The target is thioredoxin.

Target sequence: MATIDVTEENFEQTVTSEGITLVDAWADWCGPCKRFAPVYEKASEEHTDATFAKLDTEANQGLASALEIQSIPTLMIFRDGILVFREAGALPPAALEDLLKQVKDLDMAEVRRQVEEQNAQQA

Starting minibinder sequence: SRREMLERYGDFFAAAAVVSQEPRFRRLARMLREAEDERDVEEVKRYLRELLSDEEFSRRISKMHQFMMRKLLERLER

This is the structural model for those sequences.
Amino acid sequence: MATIDVTEENFEQTVTSEGITLVDAWADWCGPCKRFAPVYEKASEEHTDATFAKLDTEANQGLASALEIQSIPTLMIFRDGILVFREAGALPPAALEDLLKQVKDLDMAEVRRQVEEQNAQQA
Amino acid sequence: SRREMLERYGDFFAAAAVVSQEPRFRRLARMLREAEDERDVEEVKRYLRELLSDEEFSRRISKMHQFMMRKLLERLER
Repeated sequence: MATIDVTEENFEQTVTSEGITLVDAWADWCGPCKRFAPVYEKASEEHTDATFAKLDTEANQGLASALEIQSIPTLMIFRDGILVFREAGALPPAALEDLLKQVKDLDMAEVRRQVEEQNAQQA
Repeated sequence: SRREMLERYGDFFAAAAVVSQEPRFRRLARMLREAEDERDVEEVKRYLRELLSDEEFSRRISKMHQFMMRKLLERLER
């Protein structure tokens, strides 16, 4: 088992955990979602050091609304609780692999430093 | 550990402050990162309740950020 389902009950804990967490927002009626699903599932089996979550937007309409999901599929990636990627649209396998490599290669101390600098400029 | 969990939430809200240009998220992030004892955690809970009950704040801030605040508060109240 490589993917997990998220609901309103476990979403917050899942995306704020240590490491890399992906969330694929999908629905059965969504053709592109169904084409992306095997790509996502295969990646989950190959990247066991990351959490691959799926959000069924039909079964979890309240959560989908809270996350302001306006089109599907939507992919979100968190690293150590920080949302580092959010885009609508399916990715081909090579693009997903490249994105995961980029997320794994992030220098999180530098990411946090940049966030602090942006916050100081906005003050 | 609890301190590490609070630091990750602090990082989450620090990033939220950048995206939303909302200084109250900067304060929340600082409180989370600096929390050391139960008194500090009670102050975090109190501030979360204050922000979540503020209709002006709620209208300005994304639903995702409000959701995460509510879930964090629920977690800290257990």

All structures and outcomes here reflect how a prediction model sees the interface, and none is an experimental measurement.

## Step 1: Position 14

Binder Ala14 to Leu gives a predicted loss against the starting design, which remains the template (the best design so far). In helix 1, Ala14 hydrogen bonds through its backbone to target Asn119. The variant cannot be placed reliably on the target, perhaps because leucine is too bulky for so close an approach.

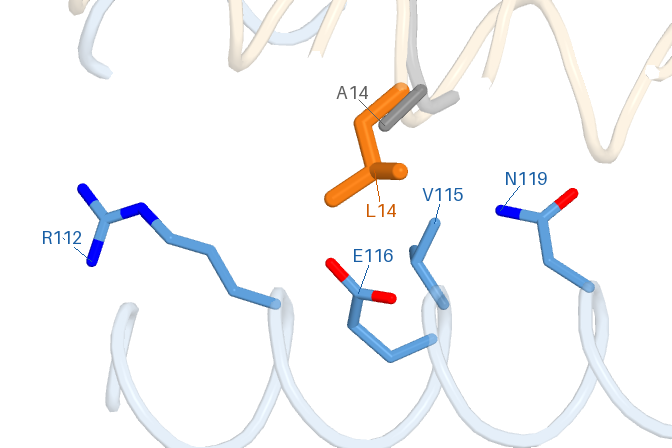
Ala14 to Leu, with the old side chain gray, the new one orange, and target Arg112, Val115, Glu116 and Asn119 blue. In every panel, a dashed line is a polar contact in that particular model; the discussion ignores those that don't recur across predictions.

## Step 2: Positions 17 and 26

Together, Ala17 to His and Arg26 to Val underperform badly in silico. Ala17 in helix 1 only grazes target Asn119 and Gln122, while Arg26 in helix 2 rests against target Asn119 and Ala123. No dependable complex emerges. Crowding by histidine or the shorter reach of valine could be responsible.

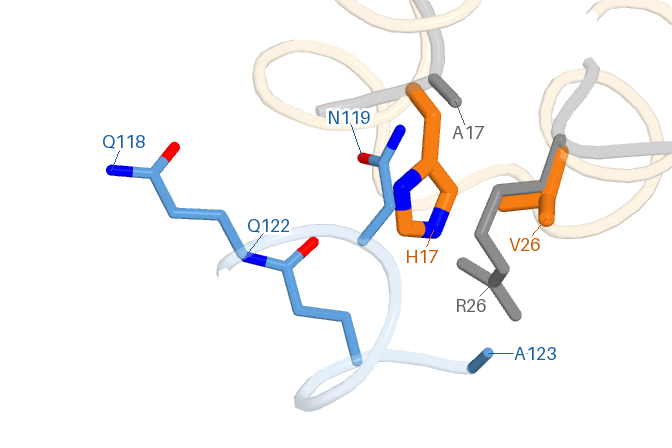
Ala17 to His and Arg26 to Val, near target Gln118, Asn119, Gln122 and Ala123.

## Step 3: Position 67

With Phe67 to Val, predicted affinity falls sharply. The phenylalanine extends from helix 5 to lie against target Glu8, Phe11, Leu63 and Ala66. Valine leaves the binder's placement uncertain, probably because a small, branched side chain cannot cover this mostly hydrophobic patch.

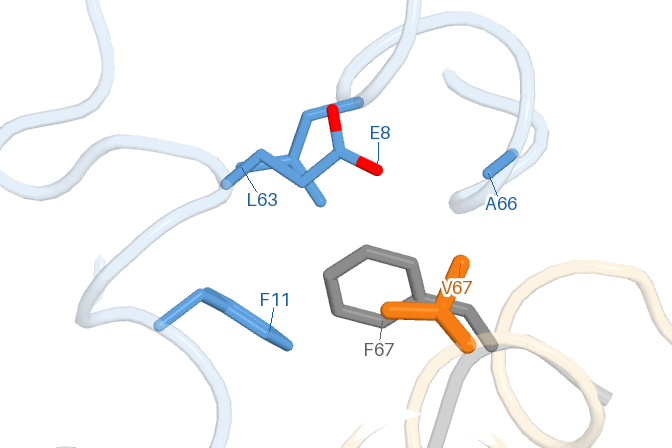
Phe67 to Val, with target Glu8, Phe11, Leu63 and Ala66.

## Step 4: Position 8

Arg8 to Met comes out behind in the prediction. This helix 1 arginine hydrogen bonds to the backbone of target Thr16 and lies along target loop residues Ser17, Glu18 and Asp80. Methionine offers neither a side-chain hydrogen bond donor nor a positive charge to this acidic surface, which may explain why the variant has no clear docking position.

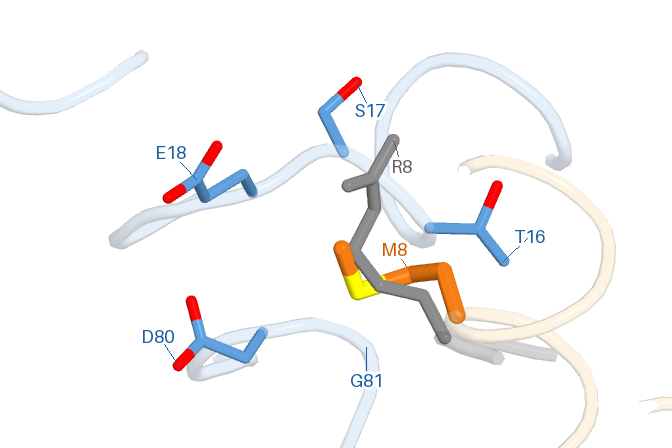
Arg8 to Met, beside target Thr16, Ser17, Glu18 and Asp80.

## Step 5: Position 75

A large predicted loss follows from Arg75 to Gln. From helix 5, Arg75 forms a salt bridge with target Glu12 and leans on target Gln13. Glutamine is shorter and neutral, and the modelled complex becomes unreliable, suggesting that polarity alone is not enough here.

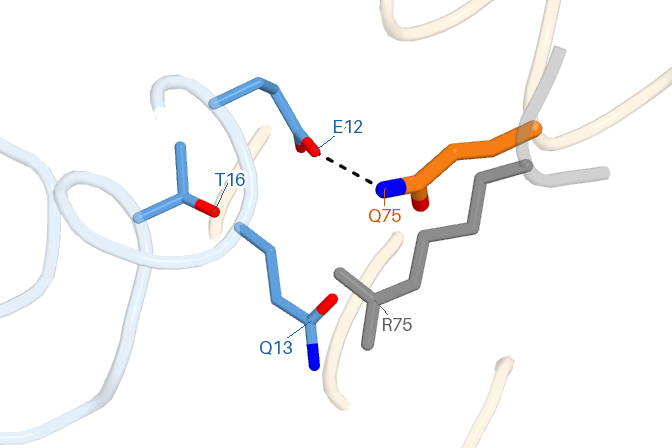
Arg75 to Gln, with target Glu12, Gln13 and Thr16.

## Step 6: Position 15

Ala15 to Gln yields a large predicted gain and is carried forward in the new template. The helix 1 alanine hardly reaches target Ile82 and Val115. Glutamine settles against target Leu83, a strand residue, and hydrogen bonds to its backbone, while binder Val18 gains packing against target Asn119. The longer side chain seems to bridge a gap, bringing its amide to an available backbone partner.

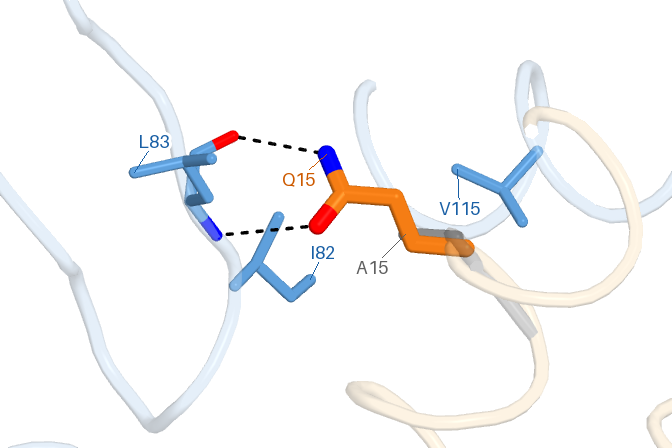
Ala15 to Gln, near target Ile82, Leu83 and Val115.

## Step 7: Positions 68 and 72

Met68 to His with Leu72 to Lys comes out far behind in the prediction. In helix 5, Met68 sits against target Phe11, Glu12 and Val15, and Leu72 brushes that same glutamate. The model cannot dock the variant with confidence. Making this greasy face more polar is a likely cause, though neither substitution is tested alone.

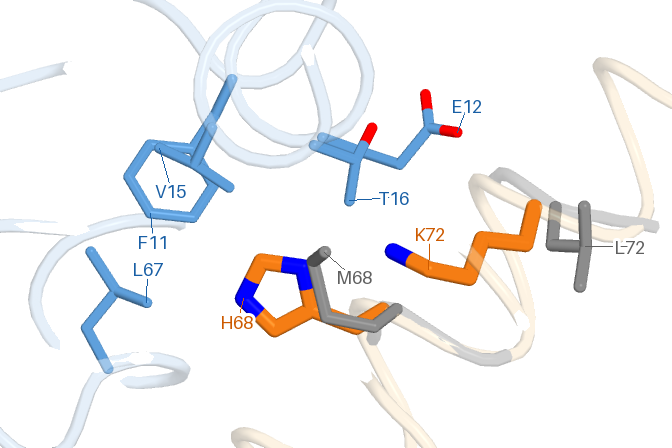
Met68 to His and Leu72 to Lys, overlaid on the template's pose near target Phe11, Glu12 and Val15.

## Step 8: Positions 11 and 12

Predicted affinity drops steeply with Asp11 to Phe and Phe12 to Leu, both in helix 1. The new ring at position 11 still meets target Ile82 and Arg112 but cannot keep aspartate's salt bridge to the arginine. Leu12 only skims target Thr16 and Gly81, whereas Phe12 lies against the glycine.

Further along the binder, Gln15 loses its packing with target Leu83, Val18 its backbone hydrogen bond to target Asn119, and Gln21 its contact with target Gln122. The pair may therefore disturb how the whole helix sits.

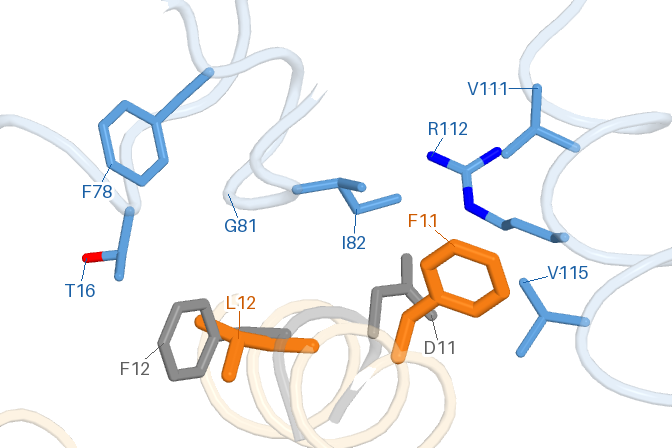
Asp11 to Phe and Phe12 to Leu, with target Thr16, Gly81, Ile82 and Arg112.

## Step 9: Position 64

Met64 to Phe underperforms the template in silico. Met64 in helix 5 nestles against target Leu67 and Phe78, and its backbone hydrogen bonds to that of target Ala66. Phenylalanine keeps Leu67 and reaches target Phe11, but gives up Phe78 and the hydrogen bond. Binder Phe67 also loses touch with Ala66, so in this template the rigid ring may nudge the helix away.

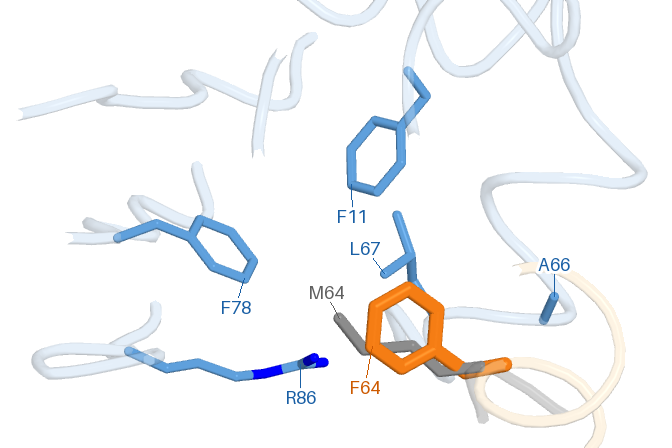
Met64 to Phe, among target Phe11, Ala66, Leu67 and Phe78.

## Step 10: Position 75

Arg75 to Ala produces a large predicted loss. In the current template, the arginine makes a salt bridge with target Glu12 and both touches and hydrogen bonds to target Gln13. Alanine holds no consistent contact with the target, which points to a need for reach and charge.

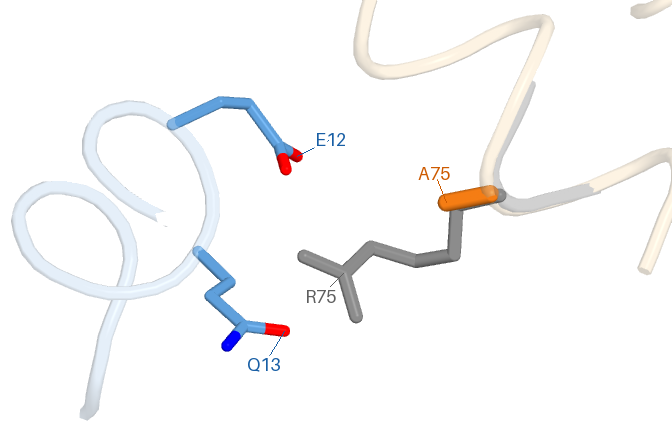
Arg75 to Ala, beside target Glu12 and Gln13.

## Step 11: Positions 15 and 75

Combining Gln15 to Ala with Arg75 to Glu lowers predicted affinity greatly, and no trustworthy arrangement is found. The first substitution undoes step 6, removing the amide that bonds to target Leu83. The second puts a negative charge where arginine pairs with target Glu12. Both plausibly contribute.

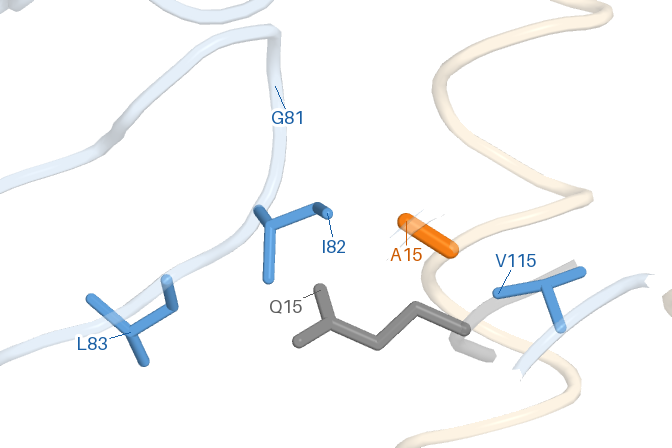
Gln15 to Ala, with target Gly81, Ile82, Leu83 and Val115.

## Step 12: Positions 8 and 71

Arg8 to Pro plus Lys71 to Val ends up far behind in the prediction. Arg8 hydrogen bonds to the target backbone at Thr16, and Lys71 in helix 5 does so at Glu8 while touching target Glu12. The variant's binding mode is unresolved. Neither new side chain can donate those bonds, and proline may also distort helix 1.

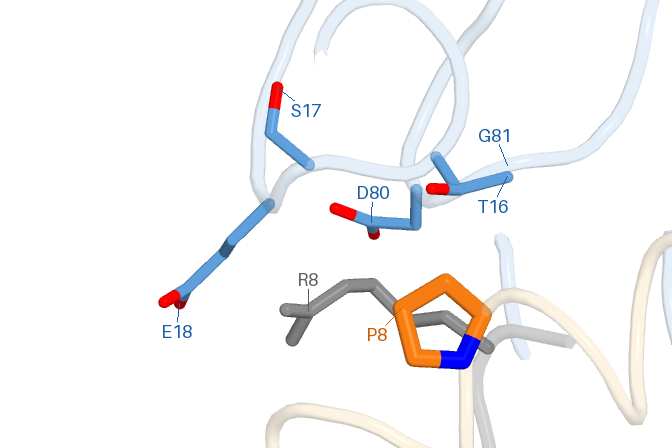
Arg8 to Pro, overlaid on the template's pose near target Thr16, Ser17, Glu18 and Asp80.

## Step 13: Positions 33 and 71

Arg33 to Met and Lys71 to Arg together register a predicted loss. In helix 2, Met33 forfeits the salt bridge to target Glu116 and finds no lasting replacement. Arg71 keeps lysine's contacts and adds packing, a salt bridge and a hydrogen bond to the backbone at target Glu9. The lost bridge may outweigh these additions, but the contacts alone do not settle it.

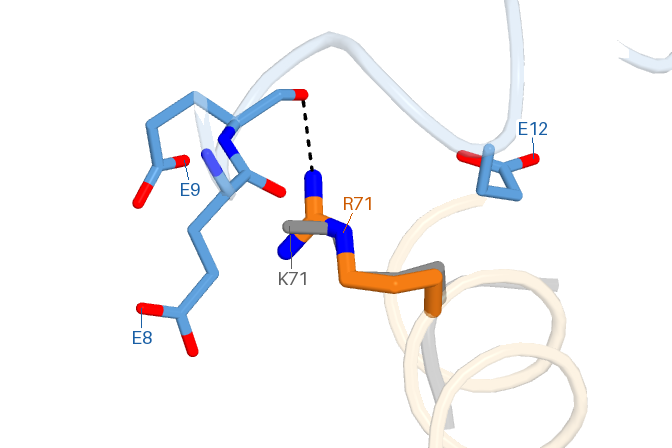
Lys71 to Arg, with target Glu8, Glu9 and Glu12.

## Step 14: Positions 67 and 75

Phe67 to Glu with Arg75 to Glu underperforms by a wide margin in silico, leaving no credible docked structure. The ring against target Phe11 and Leu63 is gone, as is the positive partner for target Glu12. The new carboxylates would probably be repelled by target Glu8 and Glu12.

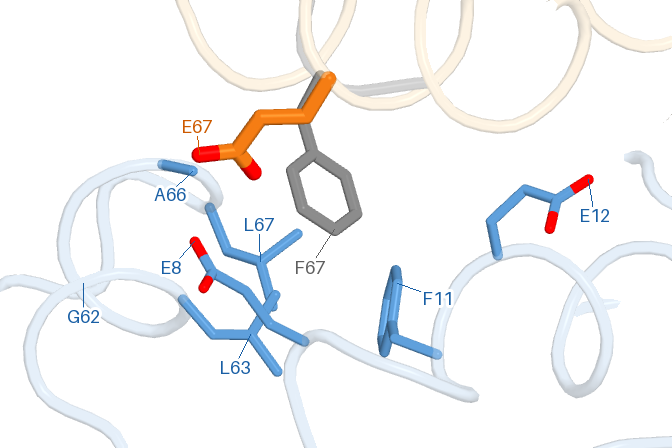
Phe67 to Glu, overlaid on the template's pose near target Glu8, Phe11, Leu63 and Ala66.

## Step 15: Position 75

Predicted affinity falls with Arg75 to His. Histidine stays against target Gln13 but loses the hydrogen bond to it and the salt bridge to target Glu12. The remaining packing may be why the loss is milder than with alanine.

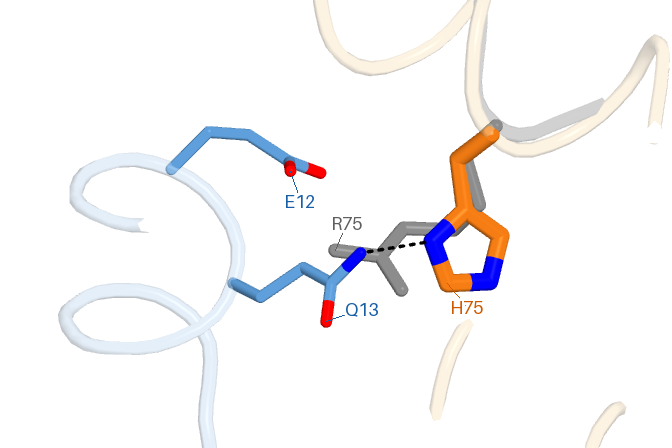
Arg75 to His, near target Glu12 and Gln13.

## Step 16: Positions 11 and 12

Asp11 to Ala and Phe12 to Ile bring a heavy predicted loss, and the binder's position becomes doubtful. As in step 8, the pair removes both the charge facing target Arg112 and the ring over target Gly81. A flat ring may suit the exposed backbone at a glycine, but its contribution is not isolated.

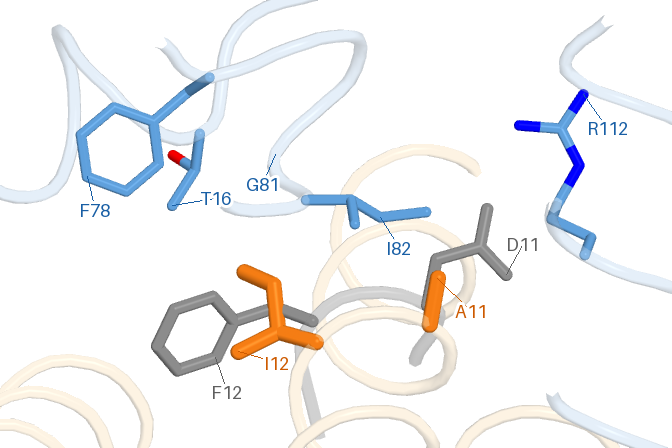
Asp11 to Ala and Phe12 to Ile, with target Gly81, Ile82 and Arg112.

## Step 17: Positions 9 and 72

Tyr9 to Thr with Leu72 to Phe outperforms the template in silico, and both substitutions are carried forward. Tyr9 in helix 1 touches and hydrogen bonds to target Glu12 and Thr16, which threonine scarcely reaches. Phe72, however, presses against Glu12, where leucine makes only glancing contact.

Binder Arg75 shifts its hydrogen bond from target Gln13 to Thr16, and binder Asp11 loses its salt bridge with target Arg112. Shrinking position 9 may make room for the helix 5 side chains, though the predicted gain can only be assigned to the pair.

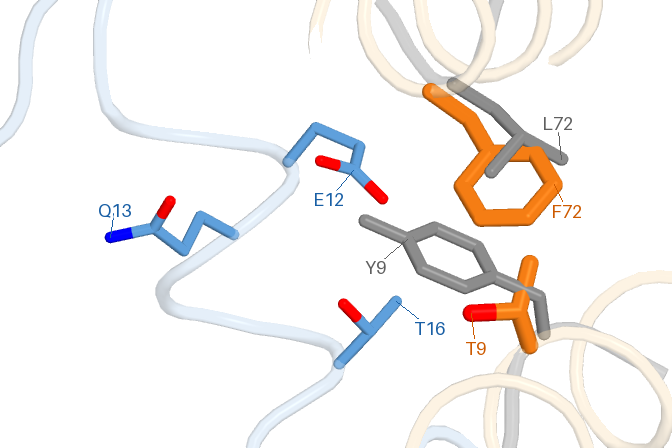
Tyr9 to Thr and Leu72 to Phe, beside target Glu12, Gln13 and Thr16.

## Step 18: Position 64

On the updated template, Met64 to Phe comes out about level in the prediction and is not kept. This time the ring adds target Phe11 while preserving methionine's contacts with target Leu67 and Phe78 and the backbone hydrogen bond with target Ala66. The contrast with step 9 suggests that tolerance for the ring depends on the rest of the binder.

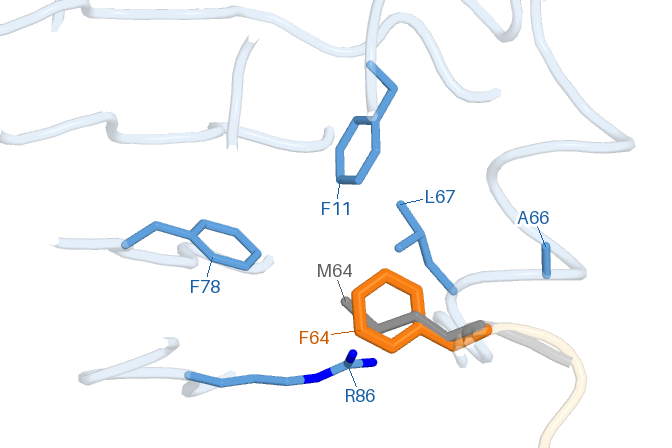
Met64 to Phe, with target Phe11, Ala66, Leu67 and Phe78.

## Step 19: Positions 12 and 72

Phe12 to Thr and Phe72 to Leu send predicted affinity far down. The substitutions remove the rings resting on target Gly81 and Glu12, respectively, and the model finds no convincing fit. Leu72 returns without Tyr9, so underfilled space at either site could be the cause.

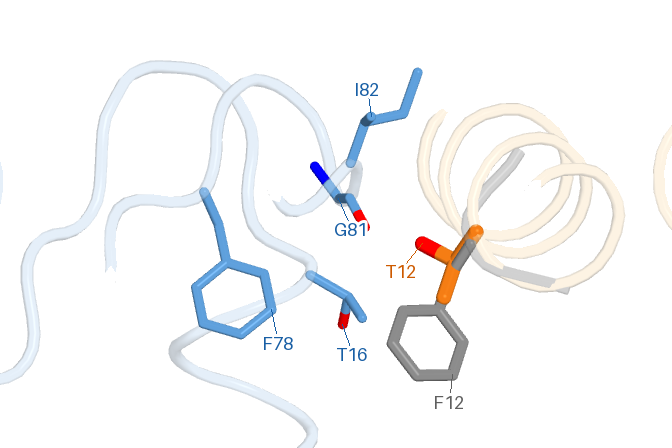
Phe12 to Thr, overlaid on the template's pose near target Thr16, Phe78, Gly81 and Ile82.

## What the predictions favor

The best design is the template from step 17, carrying Tyr9 to Thr, Ala15 to Gln and Leu72 to Phe. It comes out far ahead of the start in the prediction, with a confidently modelled interface.

Final sequence: SRREMLERTGDFFAQAAVVSQEPRFRRLARMLREAEDERDVEEVKRYLRELLSDEEFSRRISKMHQFMMRKFLERLER

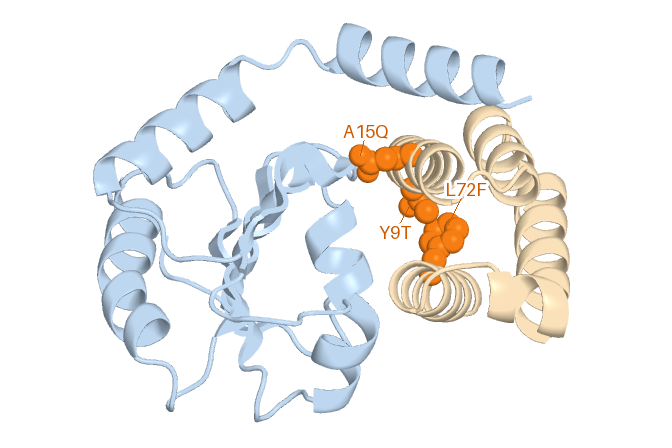
The final complex, with thioredoxin pale blue, the binder pale orange, and side chains that differ from the start as orange spheres.

On binder helix 1, the predictions favor side chains that hydrogen bond to the target backbone: Arg8 to target Thr16 and Gln15 to target Leu83. Position 14 does better as alanine than leucine. Phe12 covers target Gly81, although it is only changed alongside other residues. Val18, never varied, lies against the target helix around Asn119.

On helix 5, they favor sizeable hydrophobic residues, Met64, Phe67 and Met68, over the target patch around Phe11, Leu63 and Leu67. At its acidic rim, Arg75 pairs with target Glu12 and is preferred to every replacement tried. Lys71 pairs with target Glu9 in the final model, and Phe72 is favored in combination with Thr9.

The predictions argue against shrinking Phe67, making the hydrophobic face polar, or removing the positive side chains at positions 8 and 75. Acidic residues near the target's glutamates also look unfavorable. Binder Glu4 and Glu74 still sit close to target Glu18 and Glu9, respectively, and replacing them remains untested.